Engineer: The site on this clostridial DUF370 domain-containing protein mixes greasy strand side chains, backbone groups that need hydrogen bonds, and charged residues. How can a nanobody satisfy all three?

Target: MYLHIGGEMMVPLDKIVLIIDLECGCFEEATKEFLDLALAEKKAFFVGKKERSRSVIITDDHVLYTPISVDTLTKRTHNCYI

Starting nanobody: QVQLVESGGGVVQPGRSLRLSCAASGFTDSIPYMGWYRQAPGKQRELVASIFVPFDTTNYADSVKGRFTISRDNSKNTMYLQMNSLKPEDTAVYYCAKDRDSSYDPDDLYWGQGTQVTVSS

In silico complex, binder last:
Amino acid sequence: MYLHIGGEMMVPLDKIVLIIDLECGCFEEATKEFLDLALAEKKAFFVGKKERSRSVIITDDHVLYTPISVDTLTKRTHNCYI
Amino acid sequence: QVQLVESGGGVVQPGRSLRLSCAASGFTDSIPYMGWYRQAPGKQRELVASIFVPFDTTNYADSVKGRFTISRDNSKNTMYLQMNSLKPEDTAVYYCAKDRDSSYDPDDLYWGQGTQVTVSS
């Protein structure tokens, strides 16, 4: 069971820890530090242009930035169950 | 300094197999996205197969599903395309492609020089 995150890229649902909405900019300080660390450690990957990212998907090993909204990603995860 | 070098192209009869290799060098980071594209004379370049390395998820064009297999050697930044049951319509220059700076944008990829594959009787 996979989640499409744009660019014909798919992520196994069982690897997803959290999906964060970048558009509200409402980050706890610990979340911001985590994202900054992942970027510094080269564990960030961007689908499309970096400035167009609307969501970030947290997985076990990587953080994945996508232009697809949290609302759309959430609907896709619900539709992938079963 | 970034370099993608394709190899393994050639002239073969229909129904035969070829294995293409793409060696990536000059990169300091892991390579999360690699793909094979092809361009036949007079046609637009099209995606053939790609791999999203963090999760080993693959994608194939409908025209090659079941015949082509993309893979990679994790230790050497080398990607392969196993092409079985080749058809004349598979005749094209095959290009290796890679993401730029951990960002996938089909208009802004690194490209190799290409390797010719010709399938004719």

Analyst: The structures and binding effects are all computed, and only experiments could confirm them. Numbering runs sequentially along each chain, with no antibody scheme. Changes are always in the binder, and the residues they touch are the target's. Each round is compared with the parent, the best design so far.

Engineer: What do T57→N, R100→W and S103→N do?

Analyst: T57 touches target Y2 and M10 and hydrogen-bonds to the M10 backbone, S103 bonds to the G48 backbone, and R100 has no steady partner. Computed binding goes down. No reliable pose emerges, though disturbed backbone bonds are one possibility.

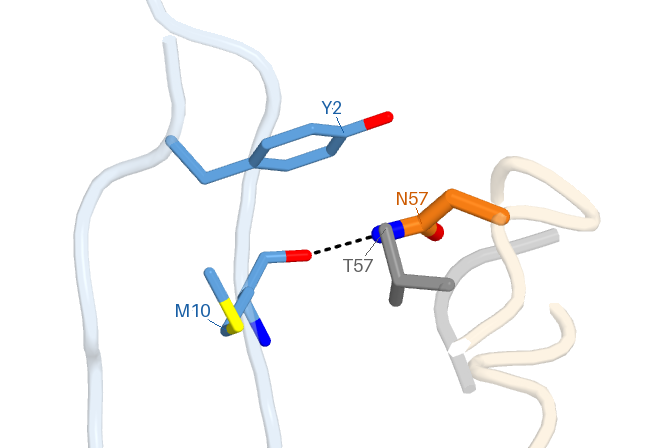
T57→N beside target Y2 and M10, with the old side chain gray, the new orange and the target blue. These views use one predicted model apiece and draw its polar contacts as dashes; some don't hold up in repeat predictions, and the text doesn't count them.

Engineer: And T58→S, D99→F and S103→V?

Analyst: T58 grazes target M10, D99 rests against F45, and S103 bonds to G48. The set is predicted to impair binding. Valine lacks serine's hydroxyl, but without a dependable pose the cause stays open.

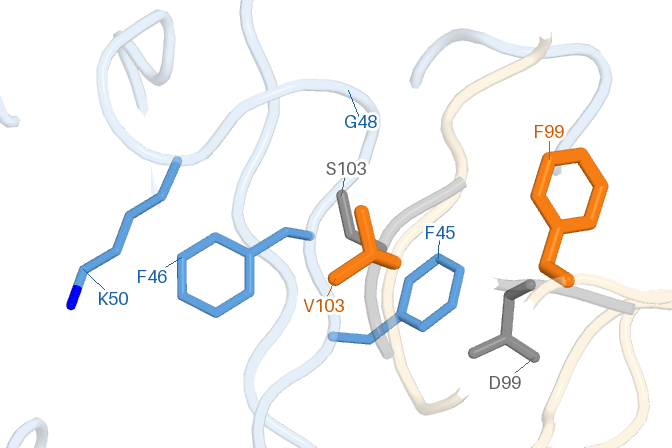
S103→V and D99→F near target F45, F46 and G48.

Engineer: What about F55→W, D99→G and D101→F?

Analyst: F55 nestles among target V11, P12, K15, T59 and L64, D99 meets F45, and D101 brushes K50. This variant is predicted to bind worse. Its placement is uncertain; tryptophan may be too large for that niche.

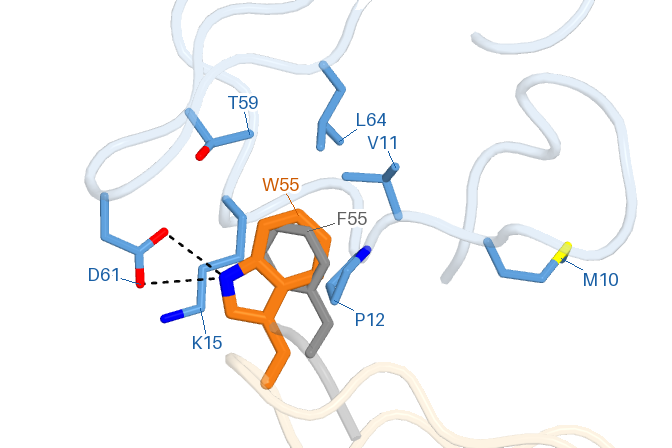
F55→W among target V11, P12, K15, T59 and L64.

Engineer: How do D29→F, S102→G and S103→T fare?

Analyst: D29 forms a salt bridge with target K42, S102 pairs backbone to backbone with F46, and S103 bonds to G48. Computed binding goes up, making this the parent. F29 lies against K42, G102 keeps the backbone bond, and T103 trades its bond for contact with F46, while binder F55 loses target L64. Added nonpolar contact may outweigh the polar losses, but no single change can take the credit.

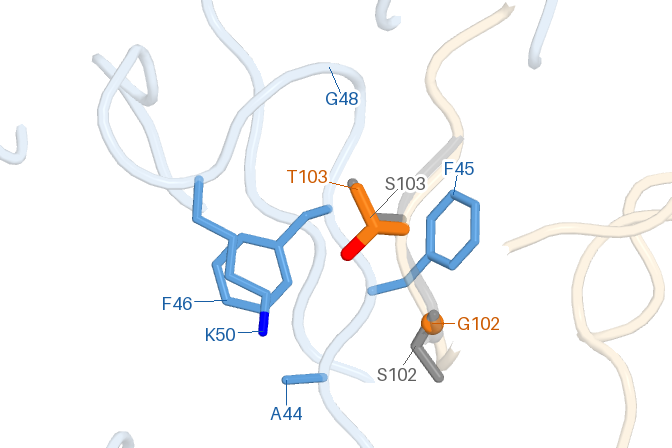
S103→T and S102→G near target F45, F46 and G48.

Engineer: What happens with F52→D, F55→M and Y104→V?

Analyst: F52 covers target M9, F45 and L64, and F55 occupies its niche. Y104 touches G7, M9 and F45 and pairs with the F46 and G48 backbones. Computed binding falls sharply, with no trustworthy pose. Removing three aromatic rings probably strips away much of the hydrophobic interface.

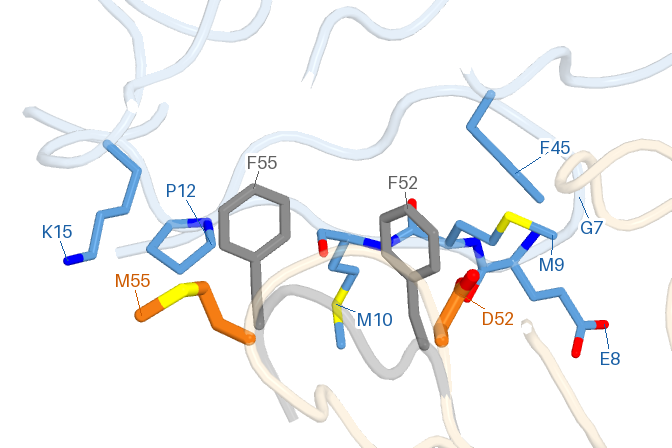
F55→M and F52→D laid onto the parent's pose, near target M9, P12 and F45.

Engineer: And F29→D, N59→H and G102→V?

Analyst: F29 contacts target K42, N59 contacts E8, and G102 pairs with F46. These changes are predicted to impair binding greatly. The model cannot place the binder, so contacts offer no explanation.

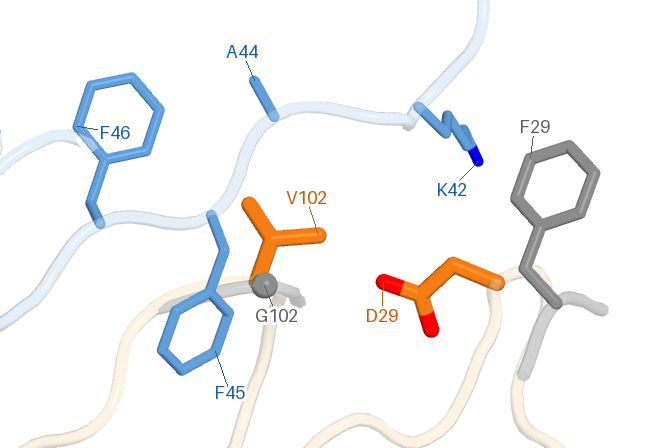
G102→V and F29→D near target K42, F45 and F46.

Engineer: What of F29→D, P32→F and T103→S?

Analyst: The old residues lean on target K42, F45 and F46, respectively. The combination is predicted to improve binding and becomes the parent. D29 regains its salt bridge and S103 its G48 bond, while F32 spreads across target K43, A44, F45 and H62. Binder F52 gains target I5, and binder Y33 loses F45. The broad ring and restored polar bonds may both contribute.

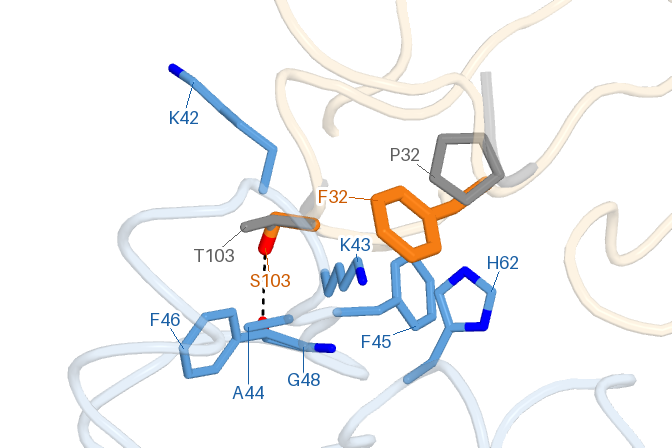
P32→F and T103→S near target K43, F45, G48 and H62.

Engineer: What does G102→Y do alone?

Analyst: G102 offers only its backbone bond to target F46. Computed binding rises, and this change is carried forward. Y102 keeps the bond and adds contact with K42, plausibly laying its ring along the lysine's hydrocarbon stem. The binder's CDR1 contacts also shift: S30 bonds to target H62, I31 meets F45 and H62, and F32 leaves K43, F45 and H62.

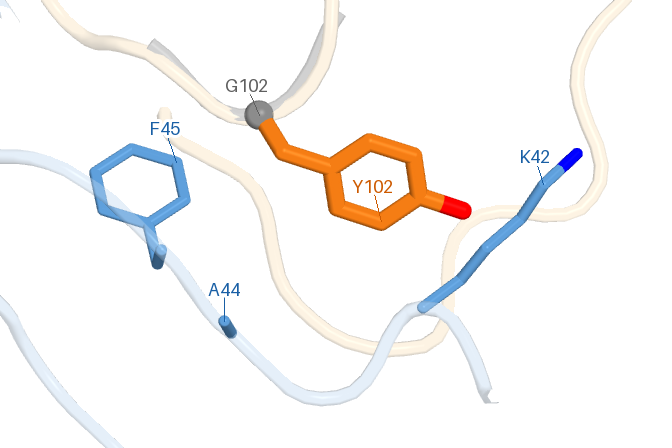
G102→Y beside target K42, A44 and F45.

Engineer: How about S30→L, Y33→F and D99→F?

Analyst: S30 bonds to target H62, Y33 touches M9, and D99 touches F45. The variant is predicted to bind far worse and finds no settled pose. Each change removes a polar group, suggesting that extra grease alone is insufficient.

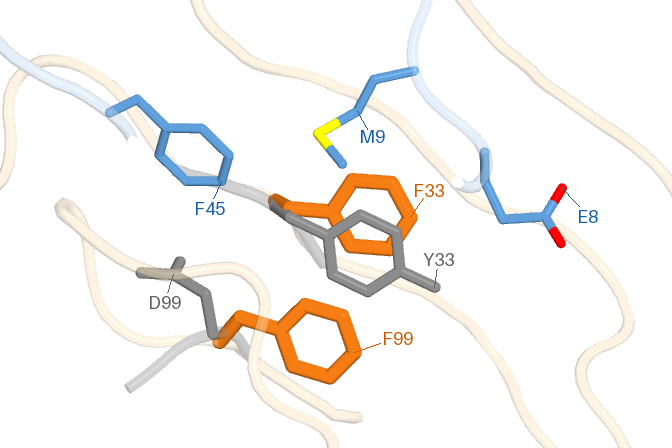
Y33→F and D99→F near target E8, M9 and F45.

Engineer: And I31→T, F55→W and T57→F?

Analyst: I31 meets target F45 and H62, and F55 fills its niche. T57 touches Y2, M10 and P12 and bonds to the M10 backbone. Computed binding drops steeply. The pose is unresolved, but two larger rings could crowd CDR2, and phenylalanine has no hydroxyl to offer.

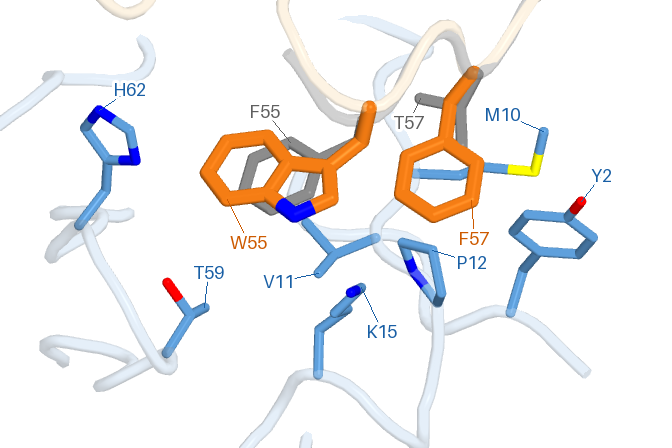
F55→W and T57→F laid onto the parent's pose, near target Y2, M10 and P12.

Engineer: What follows from S30→K, N59→E and Y104→H?

Analyst: S30 bonds to target H62, N59 touches E8, and Y104 covers G7, M9 and F45 while pairing with F46 and G48. Predicted binding is much worse. With no reliable pose, repulsion between binder E59 and target E8 is only a guess, as is poorer coverage by histidine.

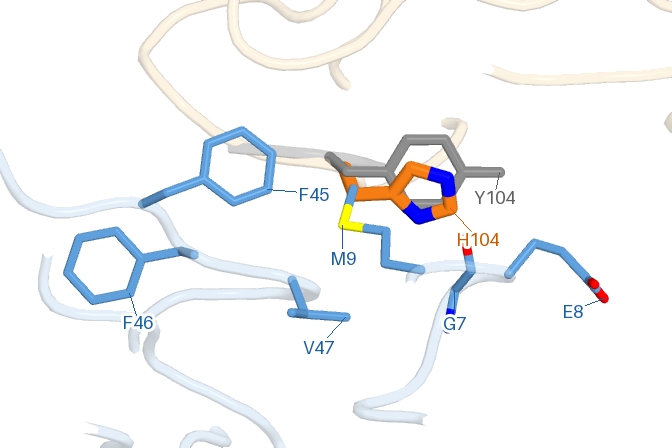
Y104→H near target G7, M9 and F45.

Engineer: What about I31→T, Y33→F and S103→V?

Analyst: I31 contacts target F45 and H62, Y33 contacts M9, and S103 bonds to G48. Computed binding goes down. T31 has no steady partner, F33 retains M9, and V103 touches F46 and K50 without the bond. Binder F32 returns to target F45 and H62, and binder L47 reaches E8, but S30 loses its H62 bond and T57 its packing against M10. The new contacts apparently fail to repay those lost.

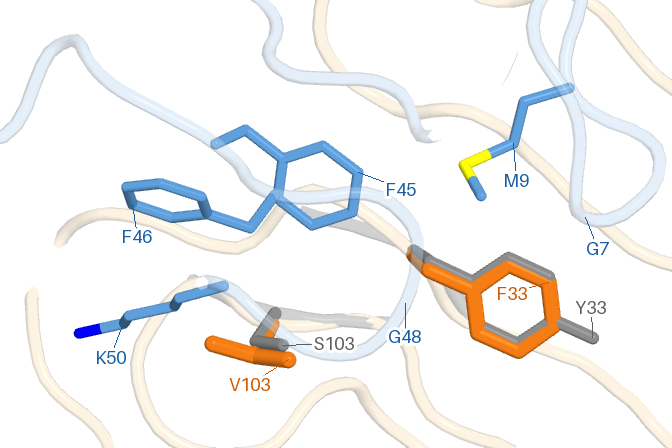
S103→V and Y33→F near target M9, F46 and K50.

Engineer: And Y102→W by itself?

Analyst: Y102 lies against target K42 and pairs with F46. Predicted binding is essentially unchanged, so the parent stays. W102 keeps both interactions and adds F45, suggesting that either ring serves here.

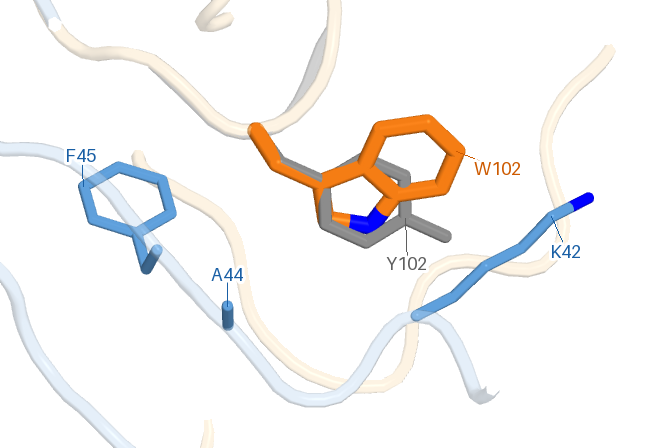
Y102→W beside target K42, A44 and F45.

Engineer: How does a round with S30→Y, F55→W and D101→Q go?

Analyst: S30 bonds to target H62, F55 sits by V11 and P12, and D101 grazes K50. It is predicted to impair binding severely, leaving no clear pose. Every set containing W55 has lost ground, which hints at a size limit without isolating it.

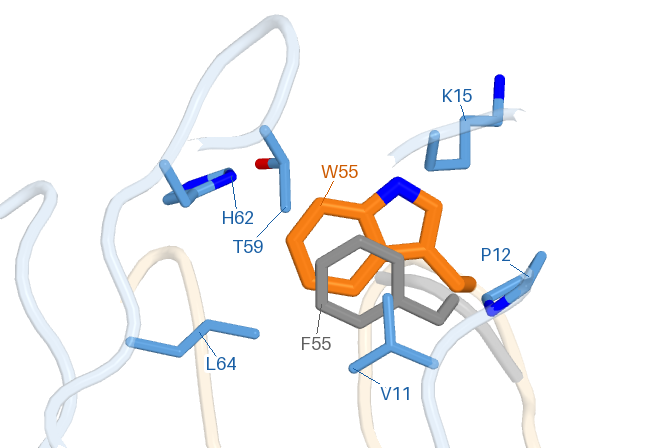
F55→W laid onto the parent's pose, near target V11, P12 and K15.

Engineer: What about S30→Y, I31→V and N59→Y?

Analyst: S30 and I31 share target H62, I31 also meets F45, and N59 touches E8. Computed binding goes far down. The placement is uncertain, though the tyrosines may be too bulky for these spots.

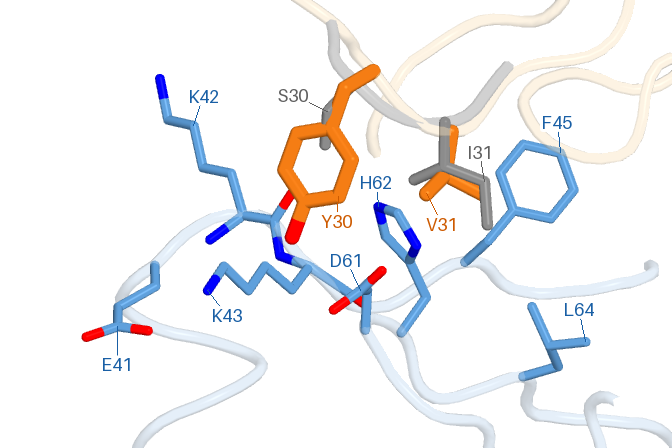
I31→V and S30→Y laid onto the parent's pose, near target K42, F45 and H62.

Engineer: And S30→H, D99→M and Y102→L?

Analyst: S30 bonds to target H62, D99 touches F45, and Y102 engages K42 and F46. This design is predicted to bind much worse. H30 moves to K42, M99 retains F45, and L102 keeps only the backbone bond. Binder F32 replaces I31 on target F45 and H62, F52 gains I5, and D105 loses its salt bridge to target K49. Losing the ring and polar links together probably explains the drop.

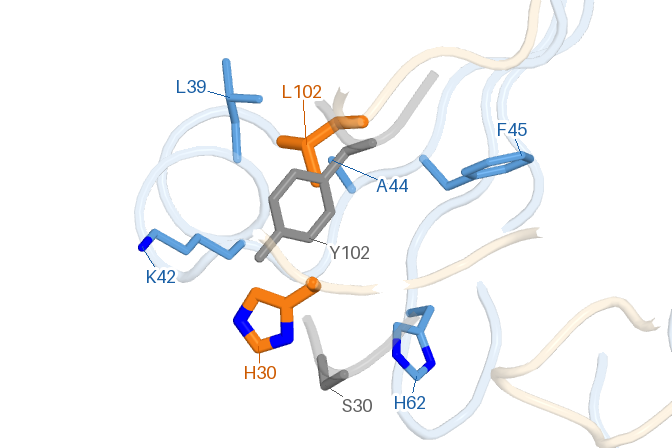
Y102→L and S30→H near target K42, F45 and H62.

Engineer: What do S30→A, F52→D and S103→D do?

Analyst: The serines bond to target H62 and G48, and F52 covers M9, F45 and L64. Computed binding plunges. No dependable pose remains, but burying a carboxylate in that greasy patch would likely be costly, consistent with the earlier F52→D round.

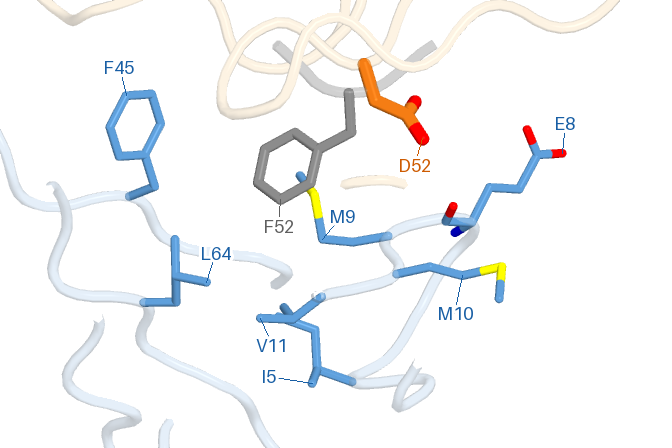
F52→D among target I5, M9, F45 and L64.

Engineer: And D56→G, T57→I and D101→Y?

Analyst: D56 has no steady partner, T57 touches target Y2, M10 and P12 and bonds to the M10 backbone, and D101 brushes K50. The changes are predicted to impair binding heavily. The pose is unresolved; losing threonine's hydroxyl, common to every replacement tried there, may contribute.

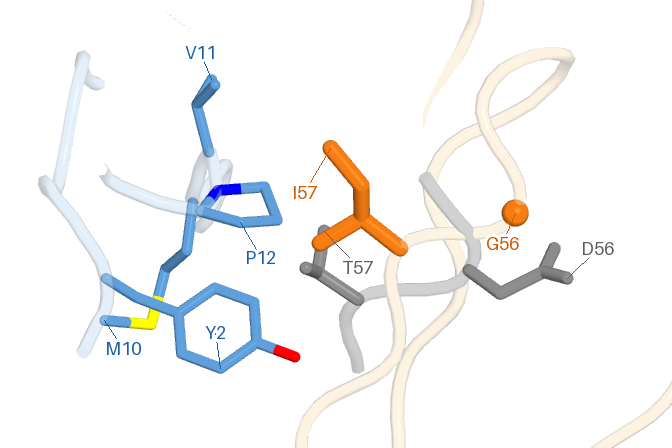
T57→I and D56→G near target Y2, M10 and P12.

Engineer: Which design comes out best overall?

Analyst: The parent established by G102→Y: QVQLVESGGGVVQPGRSLRLSCAASGFTDSIFYMGWYRQAPGKQRELVASIFVPFDTTNYADSVKGRFTISRDNSKNTMYLQMNSLKPEDTAVYYCAKDRDYSYDPDDLYWGQGTQVTVSS

It is predicted to bind far better than the start. Its net changes are P32→F and S102→Y, since positions 29 and 103 have reverted.

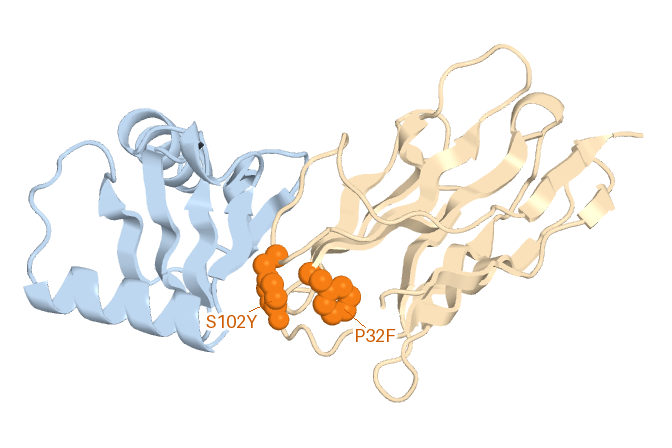
The whole final complex, target pale blue and binder pale orange, with side chains that differ from the start as orange spheres.

Engineer: So what does this target want from a binder?

Analyst: The predictions favor aromatic cover for its hydrophobic strands: binder F52 and Y104 over target M9 and F45, Y33 on M9, and F55 in the niche around V11 and P12. The clearest evidence is at binder position 102, where tyrosine improves on glycine and tryptophan does about as well, both reaching target K42. Binder I31 covers target F45 and H62, while F32 ends without a steady contact, leaving its contribution uncertain.

They also favor backbone pairing from binder positions 102 and 104, small hydroxyl residues at 30, 57 and 103 for hydrogen bonds, and an acid at 105 facing target K49. They argue against charge at binder position 52, tryptophan at 55, bulk at 30, 57 or 59, and smaller side chains at 104, though these warnings all come from combined changes.